User: The target is a putative transcriptional regulator from Methanoregula: MREEEIFGRMLQEERKAKNISQEKLAKLAGLDRTFISLIENGKRSPTFSTILKICSSLDIAPSELFSIYEKKDPDYRIRKGGKQ
The starting nanobody is: QVQLVESGGGLVQAGASLRLSCAASGSTSGFGRAILGWYRQAPGKQRELVAAILGIGDRTNYADSVKGRFTISRDRAKNMVYLQMNSLKPEDTAVYYCNFFLVLRRGYEESWGQGTQVTVSS

Co-folded model of the target and the binder:
Amino acid sequence: MREEEIFGRMLQEERKAKNISQEKLAKLAGLDRTFISLIENGKRSPTFSTILKICSSLDIAPSELFSIYEKKDPDYRIRKGGKQ
Amino acid sequence: QVQLVESGGGLVQAGASLRLSCAASGSTSGFGRAILGWYRQAPGKQRELVAAILGIGDRTNYADSVKGRFTISRDRAKNMVYLQMNSLKPEDTAVYYCNFFLVLRRGYEESWGQGTQVTVSS
Repeated sequence: MREEEIFGRMLQEERKAKNISQEKLAKLAGLDRTFISLIENGKRSPTFSTILKICSSLDIAPSELFSIYEKKDPDYRIRKGGKQ
Repeated sequence: QVQLVESGGGLVQAGASLRLSCAASGSTSGFGRAILGWYRQAPGKQRELVAAILGIGDRTNYADSVKGRFTISRDRAKNMVYLQMNSLKPEDTAVYYCNFFLVLRRGYEESWGQGTQVTVSS
């Protein structure tokens, strides 16, 4: 739903920033290119295993990926001391 | 900037084994975190990924056609990557290419070897 759309857009931005195609990412991660496209378009929620494969393929720590996600999801804008 | 040289190809009979080696040289400071791969291209076909070993955790991925028969490995100290090919079949006949893929903060560096021929006769 909204989370899948935020995650998908974030993933697309991170992949594009590294100039890596959907096809290359899918090959490196052992996934189907169509599956990468569905995730990026918010049409599919990846499993935890899929997220780890993607992180390894983009050379990004899972903690760093979710730090980026938290900046984009309004539900993670916590009160005092959080990011607004 | 990274140069890759493959070795270990040749002509073998079906059922045989071969071990391909790829030596990386030049600007190899990122070798330990690079994604290393073996690709192959048979006549009239597109180049396909055979095996990859990822920088984080040394996770491996294999083409379905080679799972259980081929094993990719790396030696970070020697800047080497290997492909152990067991139970070879005529359909494994191809030119095999080593690939170095180093993800950067913005973009990547990619290098290819010149390829080594593997021919499996029936």

Advisor: All structures and binding changes here are computed, and none is confirmed by measurement.

User: Numbering each chain sequentially, does the nanobody tolerate L to M at position 54 in CDR2 and L to F at position 104 in CDR3?

Advisor: The starting design has no reliable pose, so the leucines' contacts are unknown. Predicted affinity improves, making this the working design. M54 rests against target L28 and S56, while F104 grazes target K18. Flexible methionine may fit this surface better, but either substitution could be responsible.

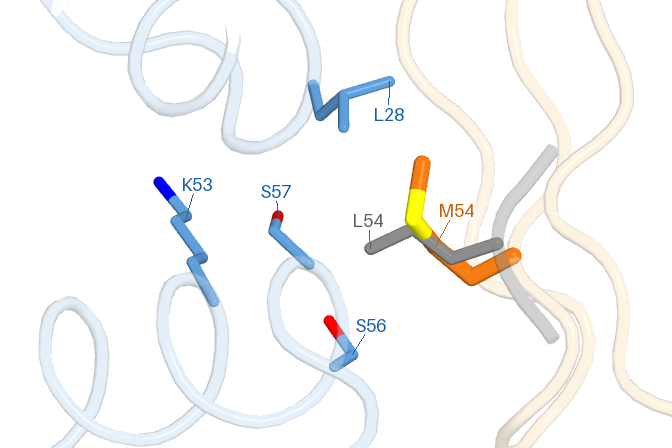
L to M at position 54 near target L28 and S56, with the old side chain gray, the new orange and target residues blue. These views use one predicted model apiece and draw its polar contacts as dashes; the text follows the consensus of the predictions, so the two can differ.

User: R59 in CDR2 hydrogen-bonds to target S56, while R105 and R106 in CDR3 brush target A17 and K18. Is binding lower or higher after R to Q at position 59 and R to K at positions 105 and 106?

Advisor: Lower, in the prediction. The lysines keep those light contacts, but Q59 only grazes S56, so the lost hydrogen bond may be the cause.

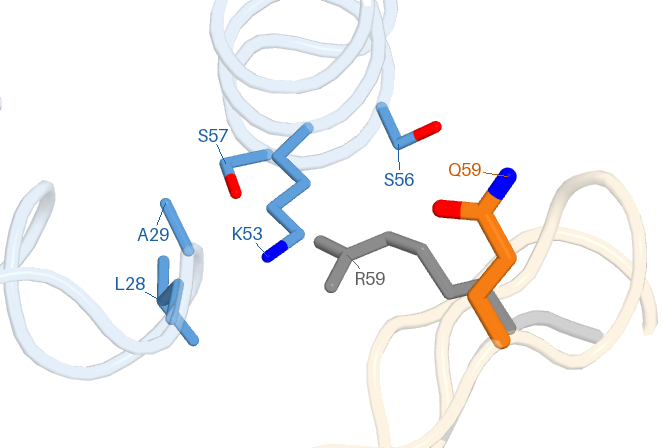
R to Q at position 59, near target S56 and S57.

User: M54 lies against target L28 and S56, R59 bonds to S56, and R106 skims target A17 and K18. What is your verdict on M to V at position 54, R to Q at position 59 and R to I at position 106?

Advisor: Very unfavourable; predicted binding falls steeply. No dependable pose emerges, though shortening two CDR2 contact residues together may contribute.

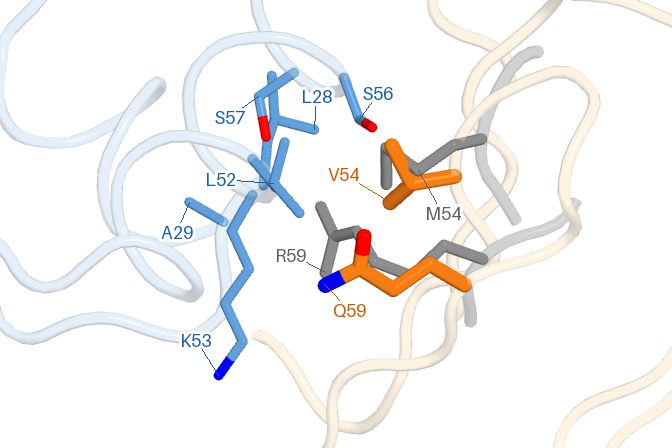
R to Q at position 59 and M to V at position 54, near target L28 and S56.

User: R59 bonds to target S56, and F104 grazes target K18. Should I expect R to G at position 59 with F to L at position 104 to change binding?

Advisor: Yes, for the worse, as modelled. The L104 backbone bonds to K18, V103 meets target L58, and N61 trades its bond to target K27 for contact with target G30. G59 makes no lasting contact, which may outweigh the gains.

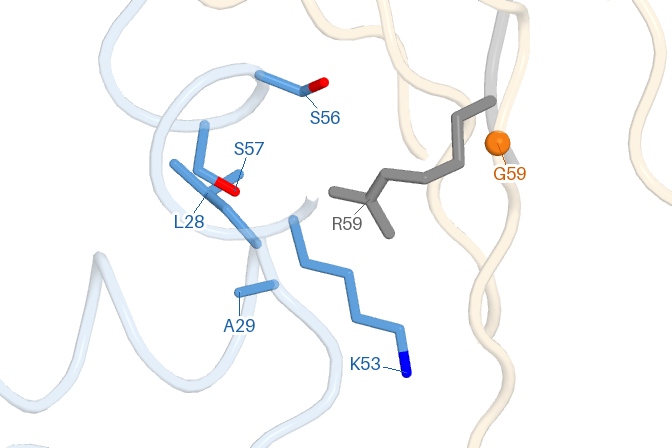
R to G at position 59, near target K53 and S56.

User: With R59 still bonding to target S56 and R106 skimming target A17 and K18, do R to Y at position 59 and R to K at position 106 make a weaker or stronger partner?

Advisor: Weaker, the prediction suggests. The pose is uncertain, but a rigid ring may be a poor replacement for arginine's flexible reach.

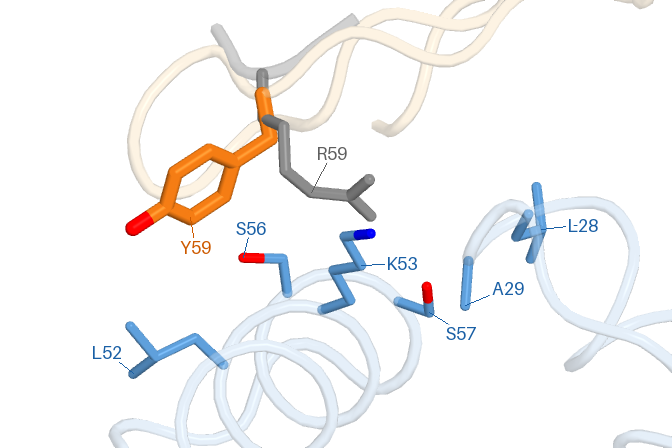
R to Y at position 59, near target K53 and S56.

User: Y108 in CDR3 leans on target N19. Is Y to S at position 108 tolerated without loss of affinity?

Advisor: Yes, and predicted affinity even improves greatly, so this becomes the working design. S108 hydrogen-bonds to the backbone of target K18, and the binder's R105 backbone also bonds to K18. The smaller side chain probably lets the loop settle closer.

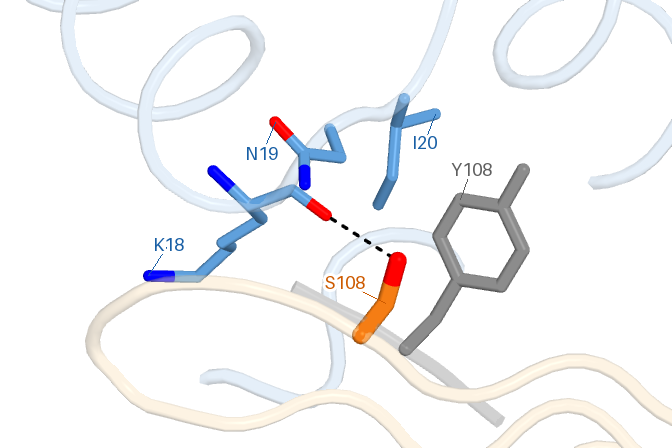
Y to S at position 108, near target K18 and N19.

User: In CDR2, I56 touches target D59 and I60, and N61 bonds to the target's K27 backbone. The R105 backbone bonds to target K18. Is binding lower or higher after I to W at position 56, N to S at position 61 and R to P at position 105?

Advisor: It is computed to be lower. W56 contacts target S56, I60 and A61 and bonds to D59, while S61 bonds to the target's K27 and L28 backbone. P105 only brushes target A17 and K18. Proline restricts the backbone and lacks an amide hydrogen, which may cost more than the new contacts supply.

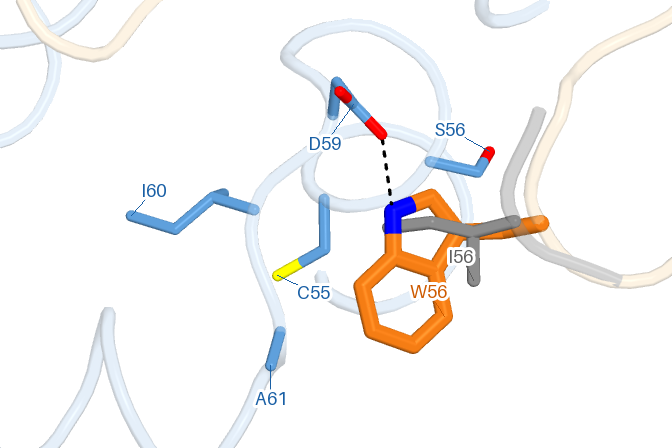
I to W at position 56, near target D59 and I60.

User: N61 bonds to target K27, R106 grazes target A17, and G107 bonds to A17 backbone to backbone. How do you judge N to E at position 61, R to I at position 106 and G to E at position 107?

Advisor: Strongly unfavourable; expected binding drops sharply, leaving no trustworthy pose. The glutamates may disturb both hydrogen bonds, but the three effects cannot be separated.

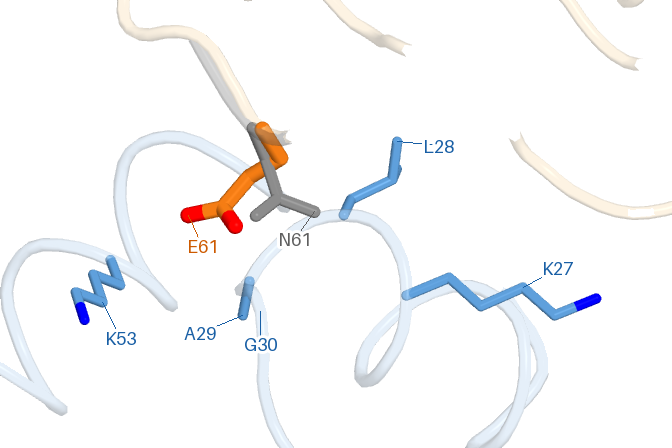
N to E at position 61, near target K27 and G30.

User: R59 now lies against target K53 and hydrogen-bonds to target S56, S57 and the L28 backbone. Does R to Q at position 59 alone leave binding intact, or change it?

Advisor: It changes predicted binding for the worse. Q59 keeps only the S56 bond, and I56 loses target I60. Glutamine is probably too short, with too few donors, to bridge the same partners.

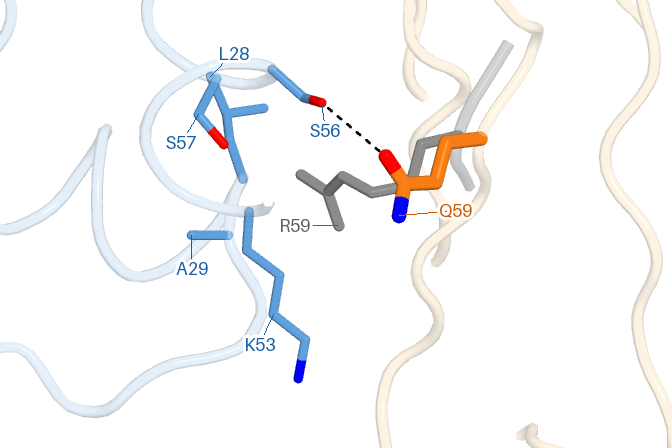
R to Q at position 59, near target L28, S56 and S57.

User: I35 in CDR1 nestles against target L28 and S57. Does L in its place, I to L at position 35, give a weaker or stronger partner?

Advisor: Much weaker, it appears from the prediction, with no settled pose. The two residues are the same size, so isoleucine's branching near the backbone likely matters.

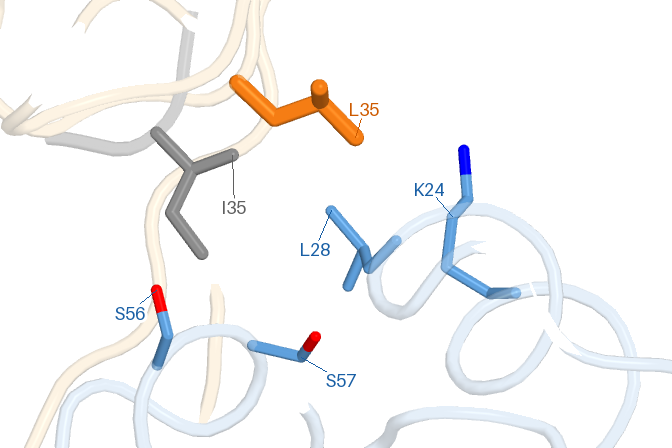
I to L at position 35, near target L28 and S57.

User: Besides that I35 contact, N99 and F104 in CDR3 graze target K24 and K18, respectively. Are I to Y at position 35, N to K at position 99 and F to Y at position 104 tolerated?

Advisor: No, much of the predicted affinity is lost, and the binder cannot be placed reliably. Y35 may crowd target L28, and K99 may repel target K24.

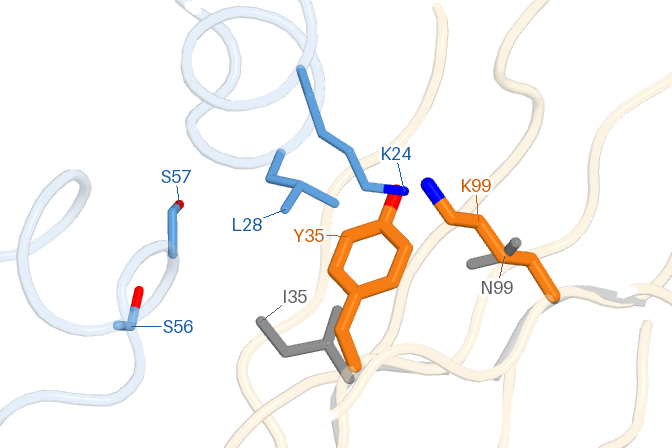
I to Y at position 35 and N to K at position 99, overlaid on the earlier pose near target K24 and L28.

User: R59 engages target L28, K53, S56 and S57. Is binding lower or higher after R to S at position 59?

Advisor: Lower, as modelled. S59 scarcely reaches S56. N61 gains a bond to the target's L28 backbone, apparently too little to replace arginine's network.

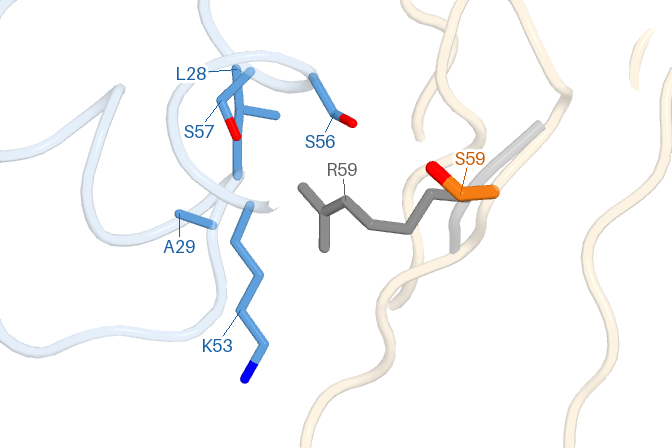
R to S at position 59, near target L28 and S56.

User: Given those same R59 contacts, what verdict would you give I there, R to I at position 59?

Advisor: Very unfavourable; computed binding goes far down. I59 just brushes target S56, and I56 loses target D59 and I60, although N61 and N99 gain bonds to target L28 and K24, respectively. Isoleucine's side chain cannot hydrogen-bond and may also shift CDR2.

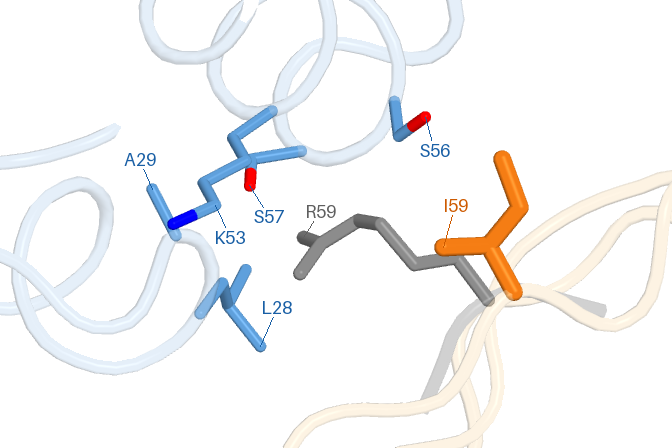
R to I at position 59, near target S56 and S57.

User: I35 contacts target L28 and S57, A52 in CDR2 grazes L28, and F101 in CDR3 covers target I20, K24 and L28. Should I expect I to N at position 35, A to F at position 52 and F to K at position 101 to change binding?

Advisor: Yes, expect it to be far worse, with no credible pose. Polar side chains and added bulk probably suit the hydrophobic patch around target L28 poorly.

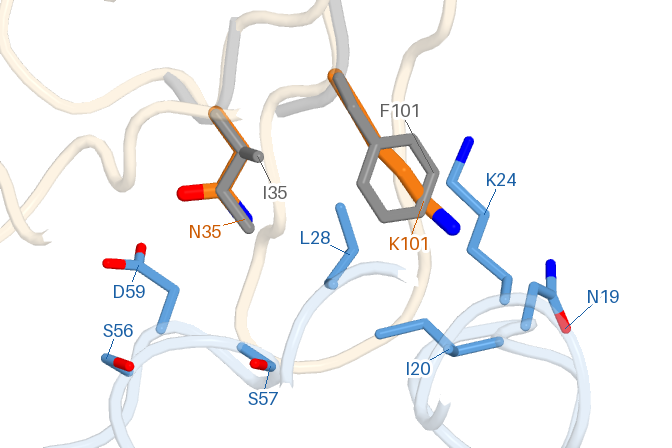
F to K at position 101 and I to N at position 35, overlaid on the earlier pose near target I20 and L28.

User: With F101 covering target I20, K24 and L28, does F to L at position 101 make a weaker or stronger partner?

Advisor: Apparently neither; predicted binding is about the same, and the working design keeps F101. L101 only skims K24 and L28, suggesting that the ring's broader contact is dispensable.

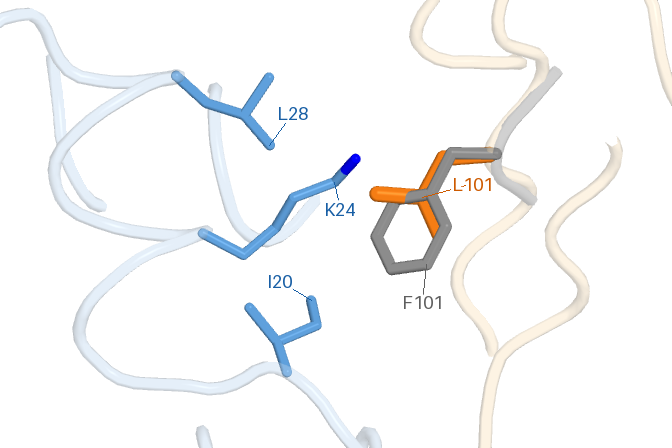
F to L at position 101, near target I20, K24 and L28.

User: V103 in CDR3 sits among target K18, I20 and D59. Is V to W at position 103 tolerated?

Advisor: No, modelled affinity falls heavily, and no clear pose remains. Tryptophan is probably too large for the space.

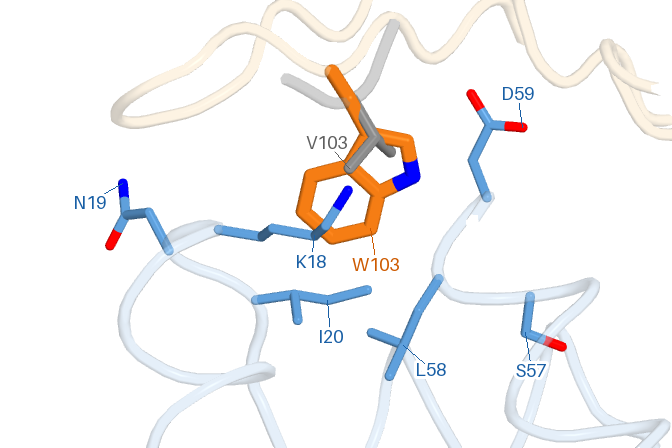
V to W at position 103, near target K18, I20 and D59.

User: N61 bonds to target K27, F101 covers target I20, K24 and L28, and V103 meets target K18, I20 and D59. Is binding lower or higher after N to Q at position 61, F to L at position 101 and V to I at position 103?

Advisor: Higher, by prediction, and all three enter the working design. Q61 rests on target L28 and G30, L101 rests on I20, and I103 adds target L58 to valine's contacts, though R105 loses its backbone bond to K18. One extra carbon at 103 may fill the space without crowding it, but Q61 could also contribute.

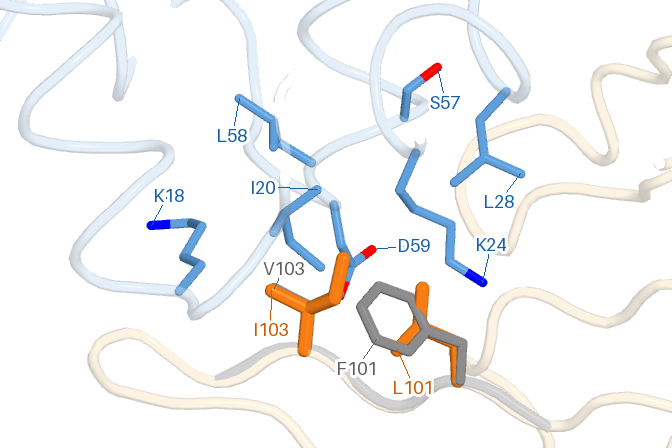
V to I at position 103 and F to L at position 101, near target I20 and L58.

User: Q61 rests on target L28 and G30, and G107 bonds to target A17. What is your verdict on Q to R at position 61 with G to A at position 107?

Advisor: Unfavourable; predicted binding goes down. A107 keeps the backbone bond and S108 gains one to target N19, but R61 only skims target K27 through G30. R59 loses target L28 and K53, and I56 loses target S56. A second arginine so near R59 may unsettle CDR2.

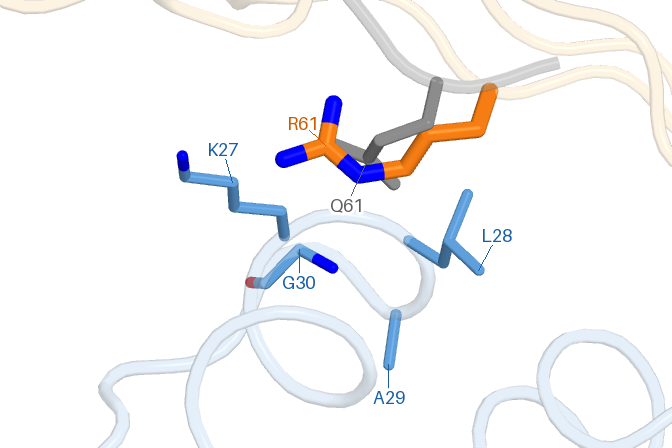
Q to R at position 61, near target L28 and G30.

User: Which design is best overall?

Advisor: The working design with M54, Q61, L101, I103, F104 and S108 has a confidently modelled interface and is predicted to bind far better than the start: QVQLVESGGGLVQAGASLRLSCAASGSTSGFGRAILGWYRQAPGKQRELVAAIMGIGDRTQYADSVKGRFTISRDRAKNMVYLQMNSLKPEDTAVYYCNFLLIFRRGSEESWGQGTQVTVSS

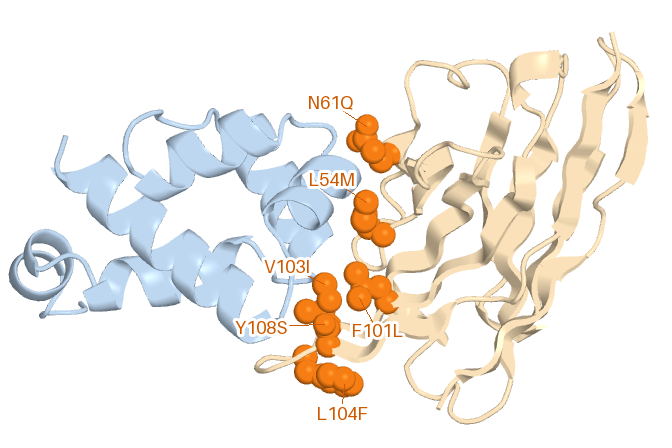
The final complex, with the target pale blue, the binder pale orange and side chains that differ from the start as orange spheres.

User: What does this target want from a binder?

Advisor: The predictions favour closely fitting hydrophobic side chains: I35 and M54 on target L28, I56 on target I60, leucine or phenylalanine at 101 on target I20, and I103 reaching target L58. Support for M54 and I103 comes only from combined substitutions.

They also favour arginine at 59, bridging target L28, S56 and S57, and a small polar serine at 108, which joins G107 in bonding to the target backbone at A17 and K18. In the final model, R33, R105 and E110 form salt bridges with target D59, E64 and K24, respectively, while framework Y39 and L49 meet target K24 and K27, though none is tested alone.

The predictions argue against replacing R59, reshaping I35 even to leucine, or placing a bulky aromatic residue at 103 or 108.